User: A phenylalanine sits among leucines and glutamates at this site on large ribosomal subunit protein uL10 from Dictyoglomus thermophilum. How does a 68-residue minibinder meet it?

Target sequence: MPKPEKVQKVEELYQKMLNANALIFTEFKGLSVADLTQLRGKIRPLNAEYRVVKNTLALLAIRKIYPDKDLEKFFVGPTAITYCYGDPFGVLKALVDYAKEHELLKFKGGIIEGEVYSADEVKELAKLPPKEVLLSQVVGAISAPLSSLVWSLKWPVNKLVWTLDAIAKEKEKISINQ

Starting binder: SELMRMFIAFQAIEAMAPFFSKEELREMIREVRERHYQRYLREGGRDPVPIRLFPKLFRMFLRRVDRL

The predicted pose of the binder on its target:
């Protein structure tokens, strides 16, 4: 039977995990305290928290939330959790950008809005633009004239989807790839 | 990439959410996912990571619509 302080620590982990939109699992072996402090500073403005955890306690907490998911594999060896309370894609980009400069930071995987991701999947997701960048570039550049035309003509759903695809391709070519 | 194009379209649909019913939004998301996934396959896409990500992002955005 675990000691009372372990029960309290598991409850604290559980509350953080429950409130987070995403949990990103990383290996931190070899990173200095200064490196970790820099990482925390980079993600704190993104409404995220980076914490080293004890694997056995973290497993107890996460199983309360996701009992049907196979998450044990993420808690082998030294583990840190990034709790994403806001937009997870912005935090993922920040973590991957940090990892390019600090190769000792390794991804184990994550759980994002109810889906489990491998390390390779997390890295691929980090290539996706953050919501704020997309909304300022795509929605703003679609502009009031196109939106007004769609509303005035009451376009069928399939035509709207085709139009959005065409706009996304054009913006991907001009804004993101240039 | 087709995965990025699908993601961009999902975000645009979410931004237009106040102007459509939930069922219209779900239909748009289904159509976008089907279009981009089939195009990825037709163009020879076989990498296991994007193949696994298409349905995961699709389910994520459907859940976002359901919460509106």

Expert: That phenylalanine is the target's F89, met by binder F7 from helix 1 and by L57 and M60 from helix 3. Helix 3 also runs along the target's stretch from I112 to L125, while helix 2 lies against the region from V157 to K169. All structures and outcomes here are computed rather than measured, with changes in binding taken from how a structure prediction model scores each variant's interface. Each design makes substitutions in the incumbent, the best binder so far, and is compared with it.

User: What does M60R/R64L do in helix 3?

Expert: It is predicted to destabilize the complex severely. Binder M60 rests against target F89, I112 and E113. Arginine there keeps F89 and forms a salt bridge with E113, but loses I112. Meanwhile, L64 only grazes E113, where R64 makes a salt bridge. The new ion pair apparently cannot make up for these losses, though the blame cannot be divided between the substitutions.

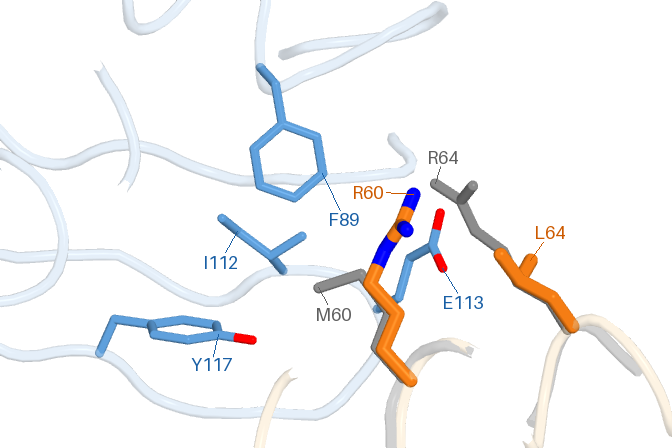
M60R/R64L near target F89, I112, E113 and Y117, with old side chains gray, new ones orange and target residues blue. Each close-up shows one of several predicted models, with close polar atoms joined by dashes; some don't hold up in repeat predictions, and the text doesn't count them.

User: And L57S, in the same helix?

Expert: The design is far inferior by the score. Binder L57 nestles against target F89 and L125, and with serine the model finds no reliable placement for the binder. A small polar side chain probably leaves this hydrophobic patch poorly covered.

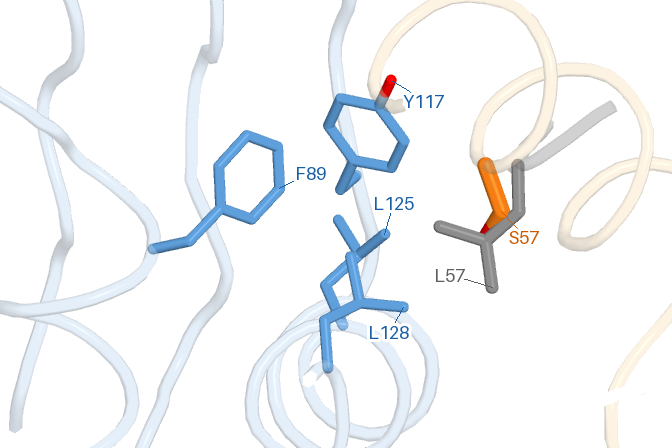
L57S with target F89, Y117, L125 and L128.

User: How does F7P fare in helix 1?

Expert: It is expected to be a much weaker binder. The ring of binder F7 lies against target F89, L128 and P129, whereas the proline design has no trustworthy bound structure. Proline both removes the aromatic surface and tends to disrupt a helix, so either effect could be responsible.

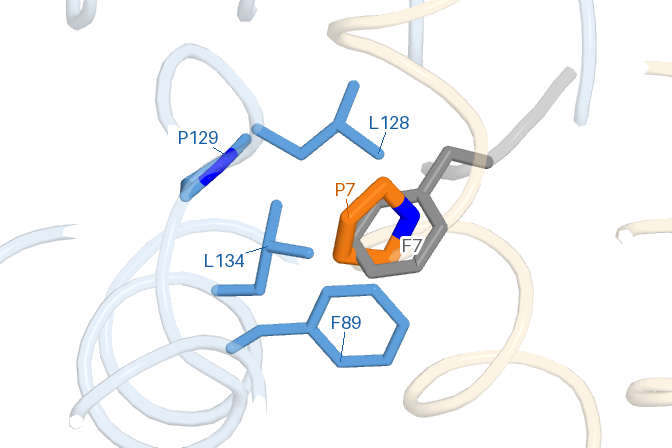
F7P, laid onto the incumbent's pose, with target F89, L128, P129 and L134.

User: What about H36F in helix 2?

Expert: It is predicted to be tolerated, with no real gain. Binder H36 hydrogen-bonds to target D165, while phenylalanine simply leans on it. Elsewhere, binder I8 picks up target K171 and E172, and binder E31 picks up V157. The hydrogen bond seems dispensable, or else is offset by that packing.

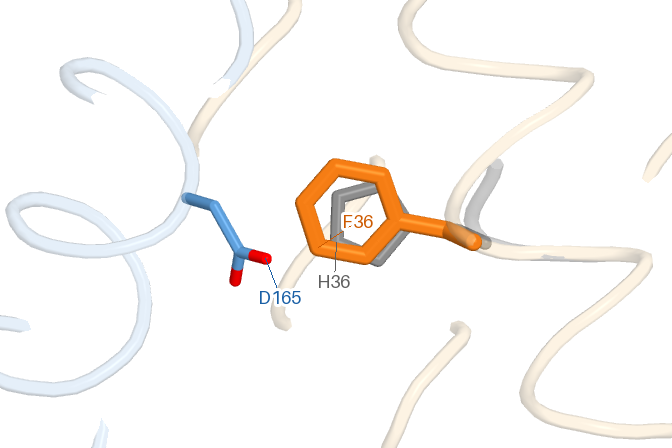
H36F beside target D165.

User: What happens with E31F/R59M, in helices 2 and 3?

Expert: The modelled interface is essentially unchanged. Binder E31 gives up its contact with target V161, R59 gives up its salt bridge to target E115, and neither replacement finds a lasting partner. Binder R63 also loses its hydrogen bond to the E113 backbone and its packing on E115. These contacts appear to contribute little.

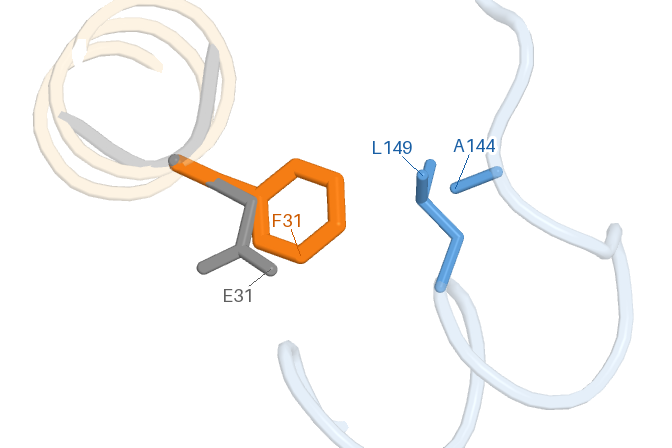
E31F, with the old binder laid onto the new pose, and target A144 and L149.

User: And R5L/R64L, near the two ends of the binder?

Expert: This pair is predicted to be highly damaging, and the binder's position becomes uncertain. In the incumbent, R5 lies along target K169 and pairs with E172, while R64 pairs with target E113. Leucine can form neither salt bridge. R64L is shared with another poorly scoring design, which makes it a suspect without isolating it.

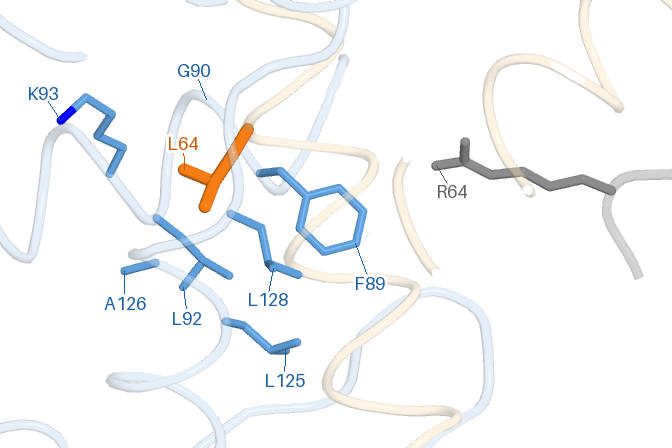
R64L, laid onto the incumbent's pose, with target residues including F89, K93, L125 and L128.

User: What does E14I do in helix 1?

Expert: The design is about level with the incumbent by the score. Binder E14 forms a salt bridge with target K131, and isoleucine makes no persistent contact. Binder K56 also stops packing against target E115. The K131 bridge may be worth little because water solvates such charges well.

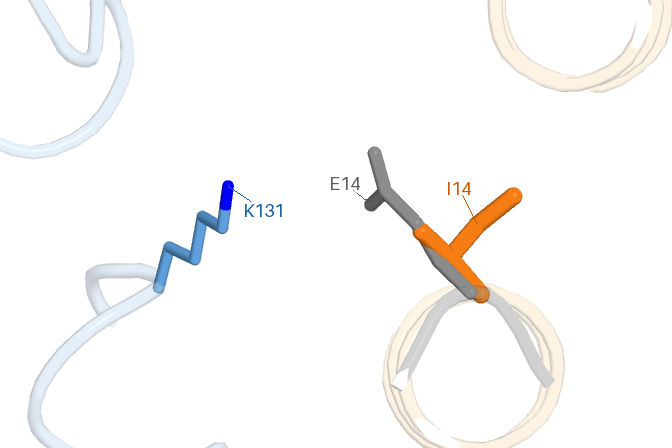
E14I beside target K131.

User: How about M4V/R39L, in helices 1 and 2?

Expert: Binding is expected to stay about the same. Valine keeps binder M4's contact with target E172 and adds L128. Leucine at 39 loses the salt bridge to target D165, but also removes a positive charge close to target K169. Binder L57 gains target L128, while binder I8 loses L134, so gains and losses may cancel.

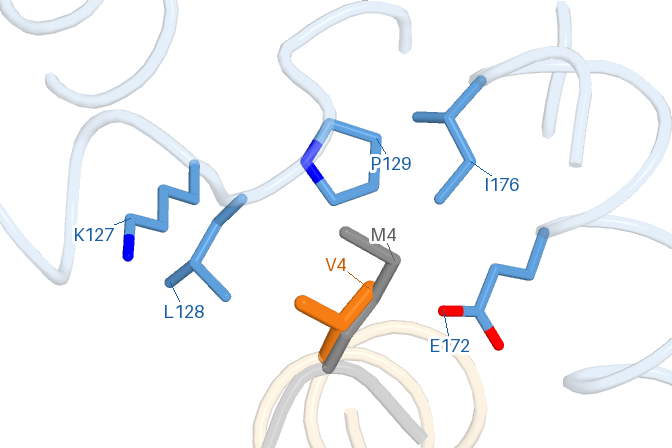
M4V with target K127, L128, P129, E172 and I176.

User: Back in helix 3, what about K56V?

Expert: The modelled interface deteriorates. Binder K56 lies across target E115 and Y117, hydrogen-bonds to the backbone of V116 and forms a salt bridge with E121. Valine keeps the packing but neither polar interaction. Binder R52 takes over the bond to V116, apparently without full compensation. This position seems to need lysine's reach and charged tip.

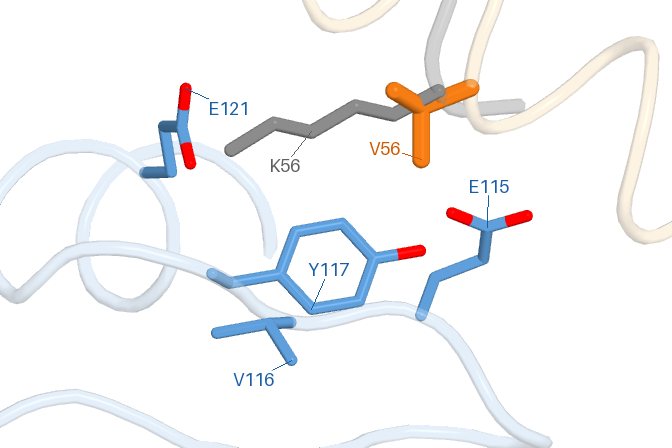
K56V with target E115, V116, Y117 and E121.

User: What does R64E do by itself?

Expert: It is predicted to destabilize the complex greatly, leaving no dependable pose. Binder R64 pairs with target E113, and glutamate would set a negative charge against that acid. Together with both R64L designs, this suggests that position 64 needs its positive charge.

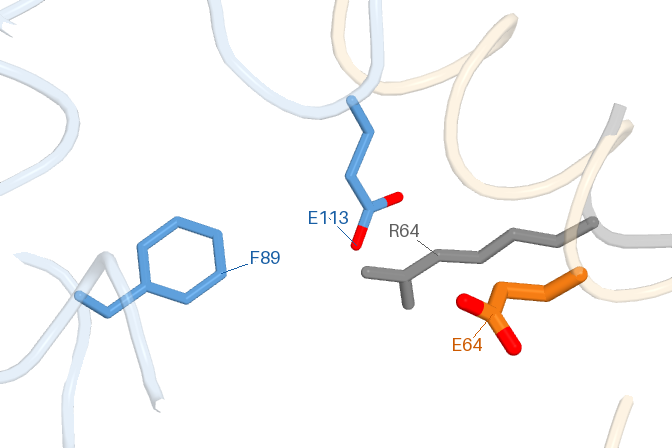
R64E with target F89 and E113.

User: And R5K/L53K, in helices 1 and 3?

Expert: A much weaker binder is expected, and the model cannot place it with confidence. Lysine at 5 preserves the charge that R5 offers target E172. Binder L53, however, fits among target Y117, E121, E124 and L125, where lysine would bring a charge into a closely packed spot. L53K is the likelier cause, though the pair cannot prove it.

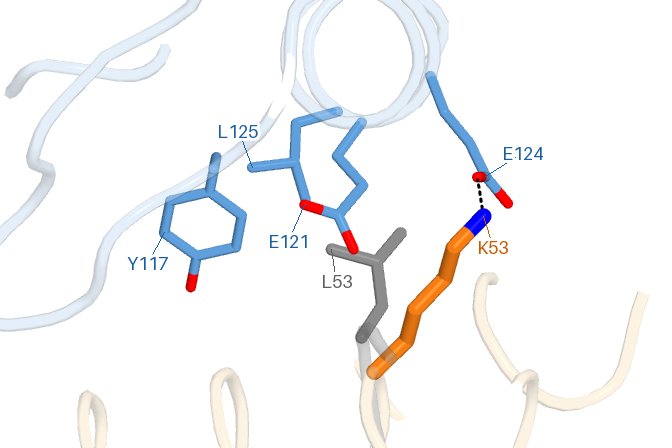
L53K with target Y117, E121, E124 and L125.

User: What about L53H alone?

Expert: It is predicted to be severely damaging. Histidine still touches target Y117, E121 and L125, but loses E124. That modest change hardly explains so large a drop. Presumably a flat, polar ring suits the space between Y117 and L125 less well than a branched hydrocarbon.

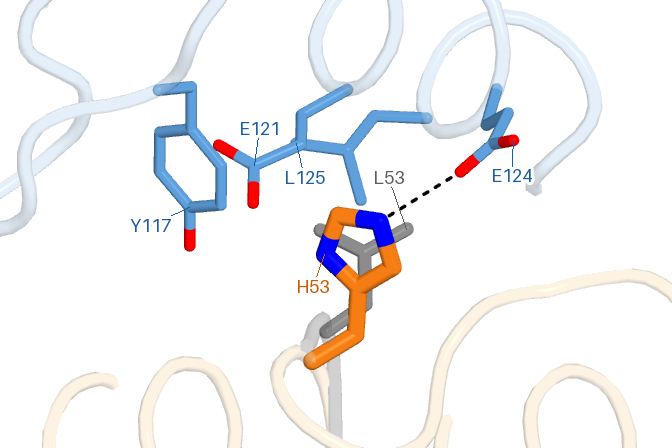
L53H with target Y117, E121, E124 and L125.

User: How does I8T/Q11M fare in helix 1?

Expert: It is predicted to be roughly neutral. Threonine keeps binder I8's contact with target L134 but loses A168. Methionine keeps Q11's contact with L134 and adds target K131, whose salt bridge to binder E14 disappears. This part of the interface seems to accept a reshuffling of polar and nonpolar groups.

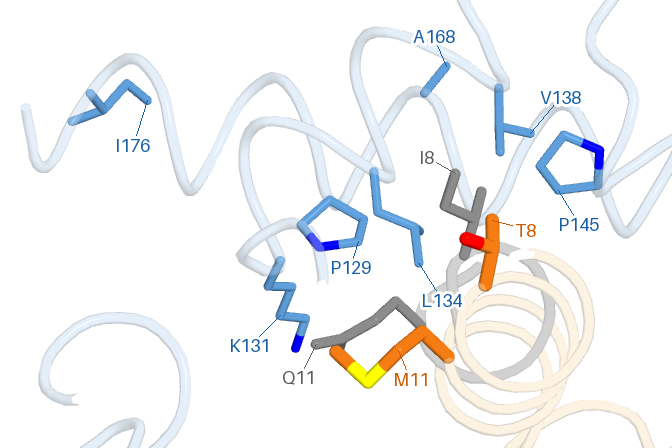
I8T/Q11M with target residues including P129, K131, L134 and A168.

User: And E31A/L53G, in helices 2 and 3?

Expert: The modelled interface deteriorates sharply. Alanine at 31 loses target V161, and glycine at 53 loses target Y117, E121, E124 and L125. The binder shifts, bringing its M4 against target K127. Since an earlier design loses the V161 contact at no evident cost, L53G is the probable cause. Glycine leaves a gap and also favors helices poorly.

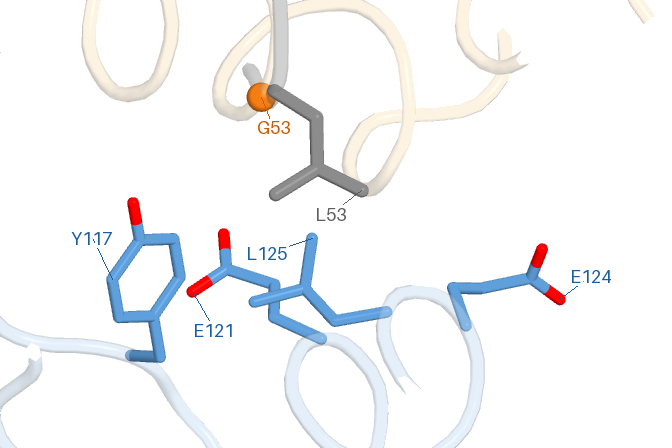
L53G with target Y117, E121, E124 and L125.

User: What does P50I do in helix 3?

Expert: It is predicted to stabilize the complex, and this design becomes the incumbent. Binder P50 has no consistent contact, whereas isoleucine reaches target E124, taking that contact over from binder V49. The larger side chain may cover the glutamate's hydrocarbon portion better, and replacing proline may also alter the helix favorably.

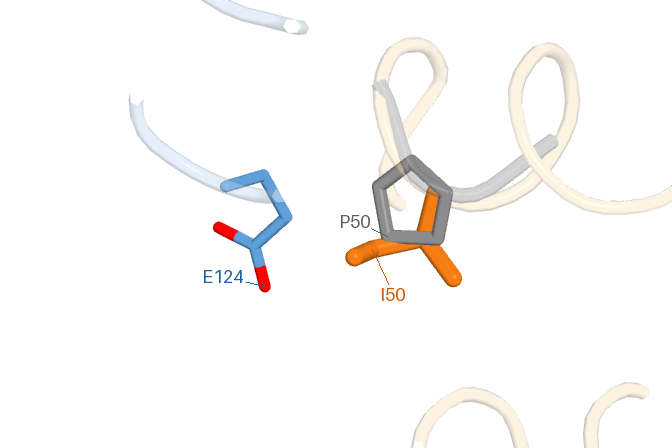
P50I beside target E124.

User: With I50 in place, what about E31Q in helix 2?

Expert: No appreciable change in binding is predicted, so E31Q is not carried forward. Binder E31 only brushes target V157 and V161. Glutamine settles against both and against N158, and hydrogen-bonds to the N158 backbone. Extra contacts here bring no evident benefit.

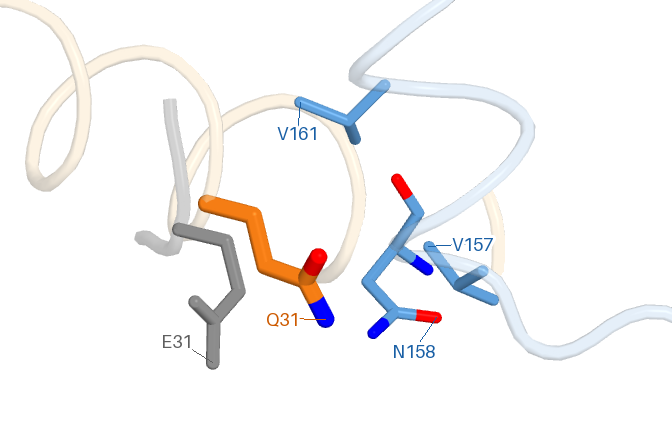
E31Q with target V157, N158 and V161.

User: And E24Q/R63N, in helices 2 and 3?

Expert: This design is superior by the score and becomes the incumbent, keeping I50. Position 24 has no stable contact before or after. Binder R63 hydrogen-bonds to the backbone of target E113, lies against G114 and E115 and forms a salt bridge with E115, all of which asparagine gives up. The contacts do not explain the gain, and neither substitution can be credited alone.

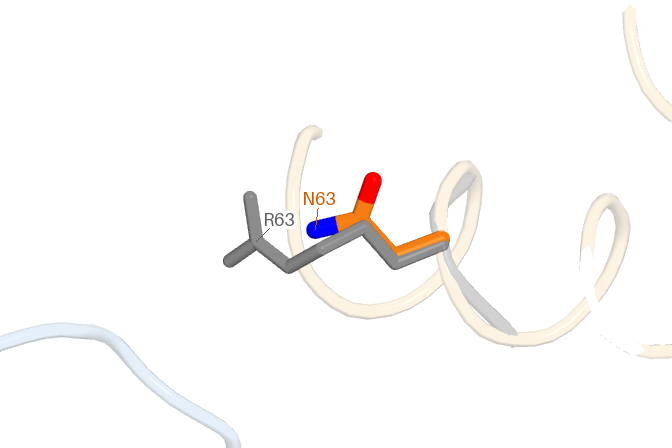
R63N, with the old binder laid onto the new pose and no target residue close enough to be drawn.

User: Which design is best overall?

Expert: The one carrying E24Q/P50I/R63N, which is expected to be a stronger binder than the start.

Final binder: SELMRMFIAFQAIEAMAPFFSKEQLREMIREVRERHYQRYLREGGRDPVIIRLFPKLFRMFLNRVDRL

Its interface is modelled with confidence. Helix 3 keeps most of its original partners, and in helix 1, M4, F7 and I8 gather around target P129 while A15 meets target V139. Helix 2 no longer makes steady contact with the target.

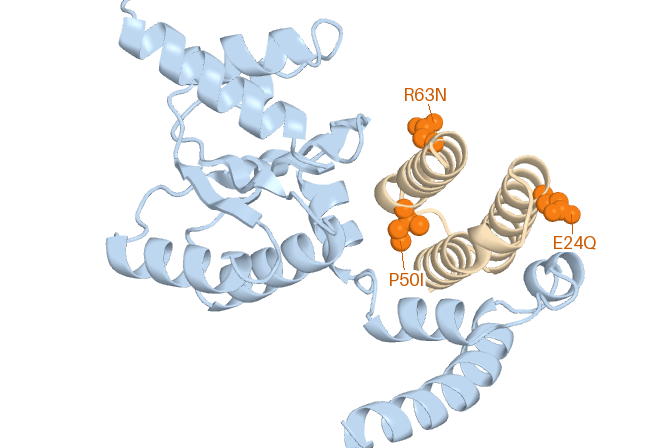
The whole final complex, with the target pale blue, the binder pale orange and side chains that differ from the start as orange spheres.

User: So what does this target want from a binder?

Expert: The predictions favor a hydrophobic core supplied by helices 1 and 3: an aliphatic L53 between target Y117 and L125, L57 against F89 and L125, and the aromatic F7 across F89, L128 and P129. Binder M60 extends this patch to target I112, though its only replacement comes in a pair. At the edge, isoleucine is preferred to proline at 50, against target E124.

Around that core, they favor particular positive charges: binder K56, reaching target E121 and the V116 backbone, and R64, facing target E113. Binder R52 and R67 also keep salt bridges, but their importance is untested. Other ion pairs look optional, since designs lacking those of E14, R39, R59 or R63 score no worse, and positions 4, 8, 11, 31 and 36 accept some variation.

The predictions argue against polar, charged or tiny side chains at 53, serine at 57, proline at 7, a short uncharged residue at 56, and removing or reversing the positive charge at 64.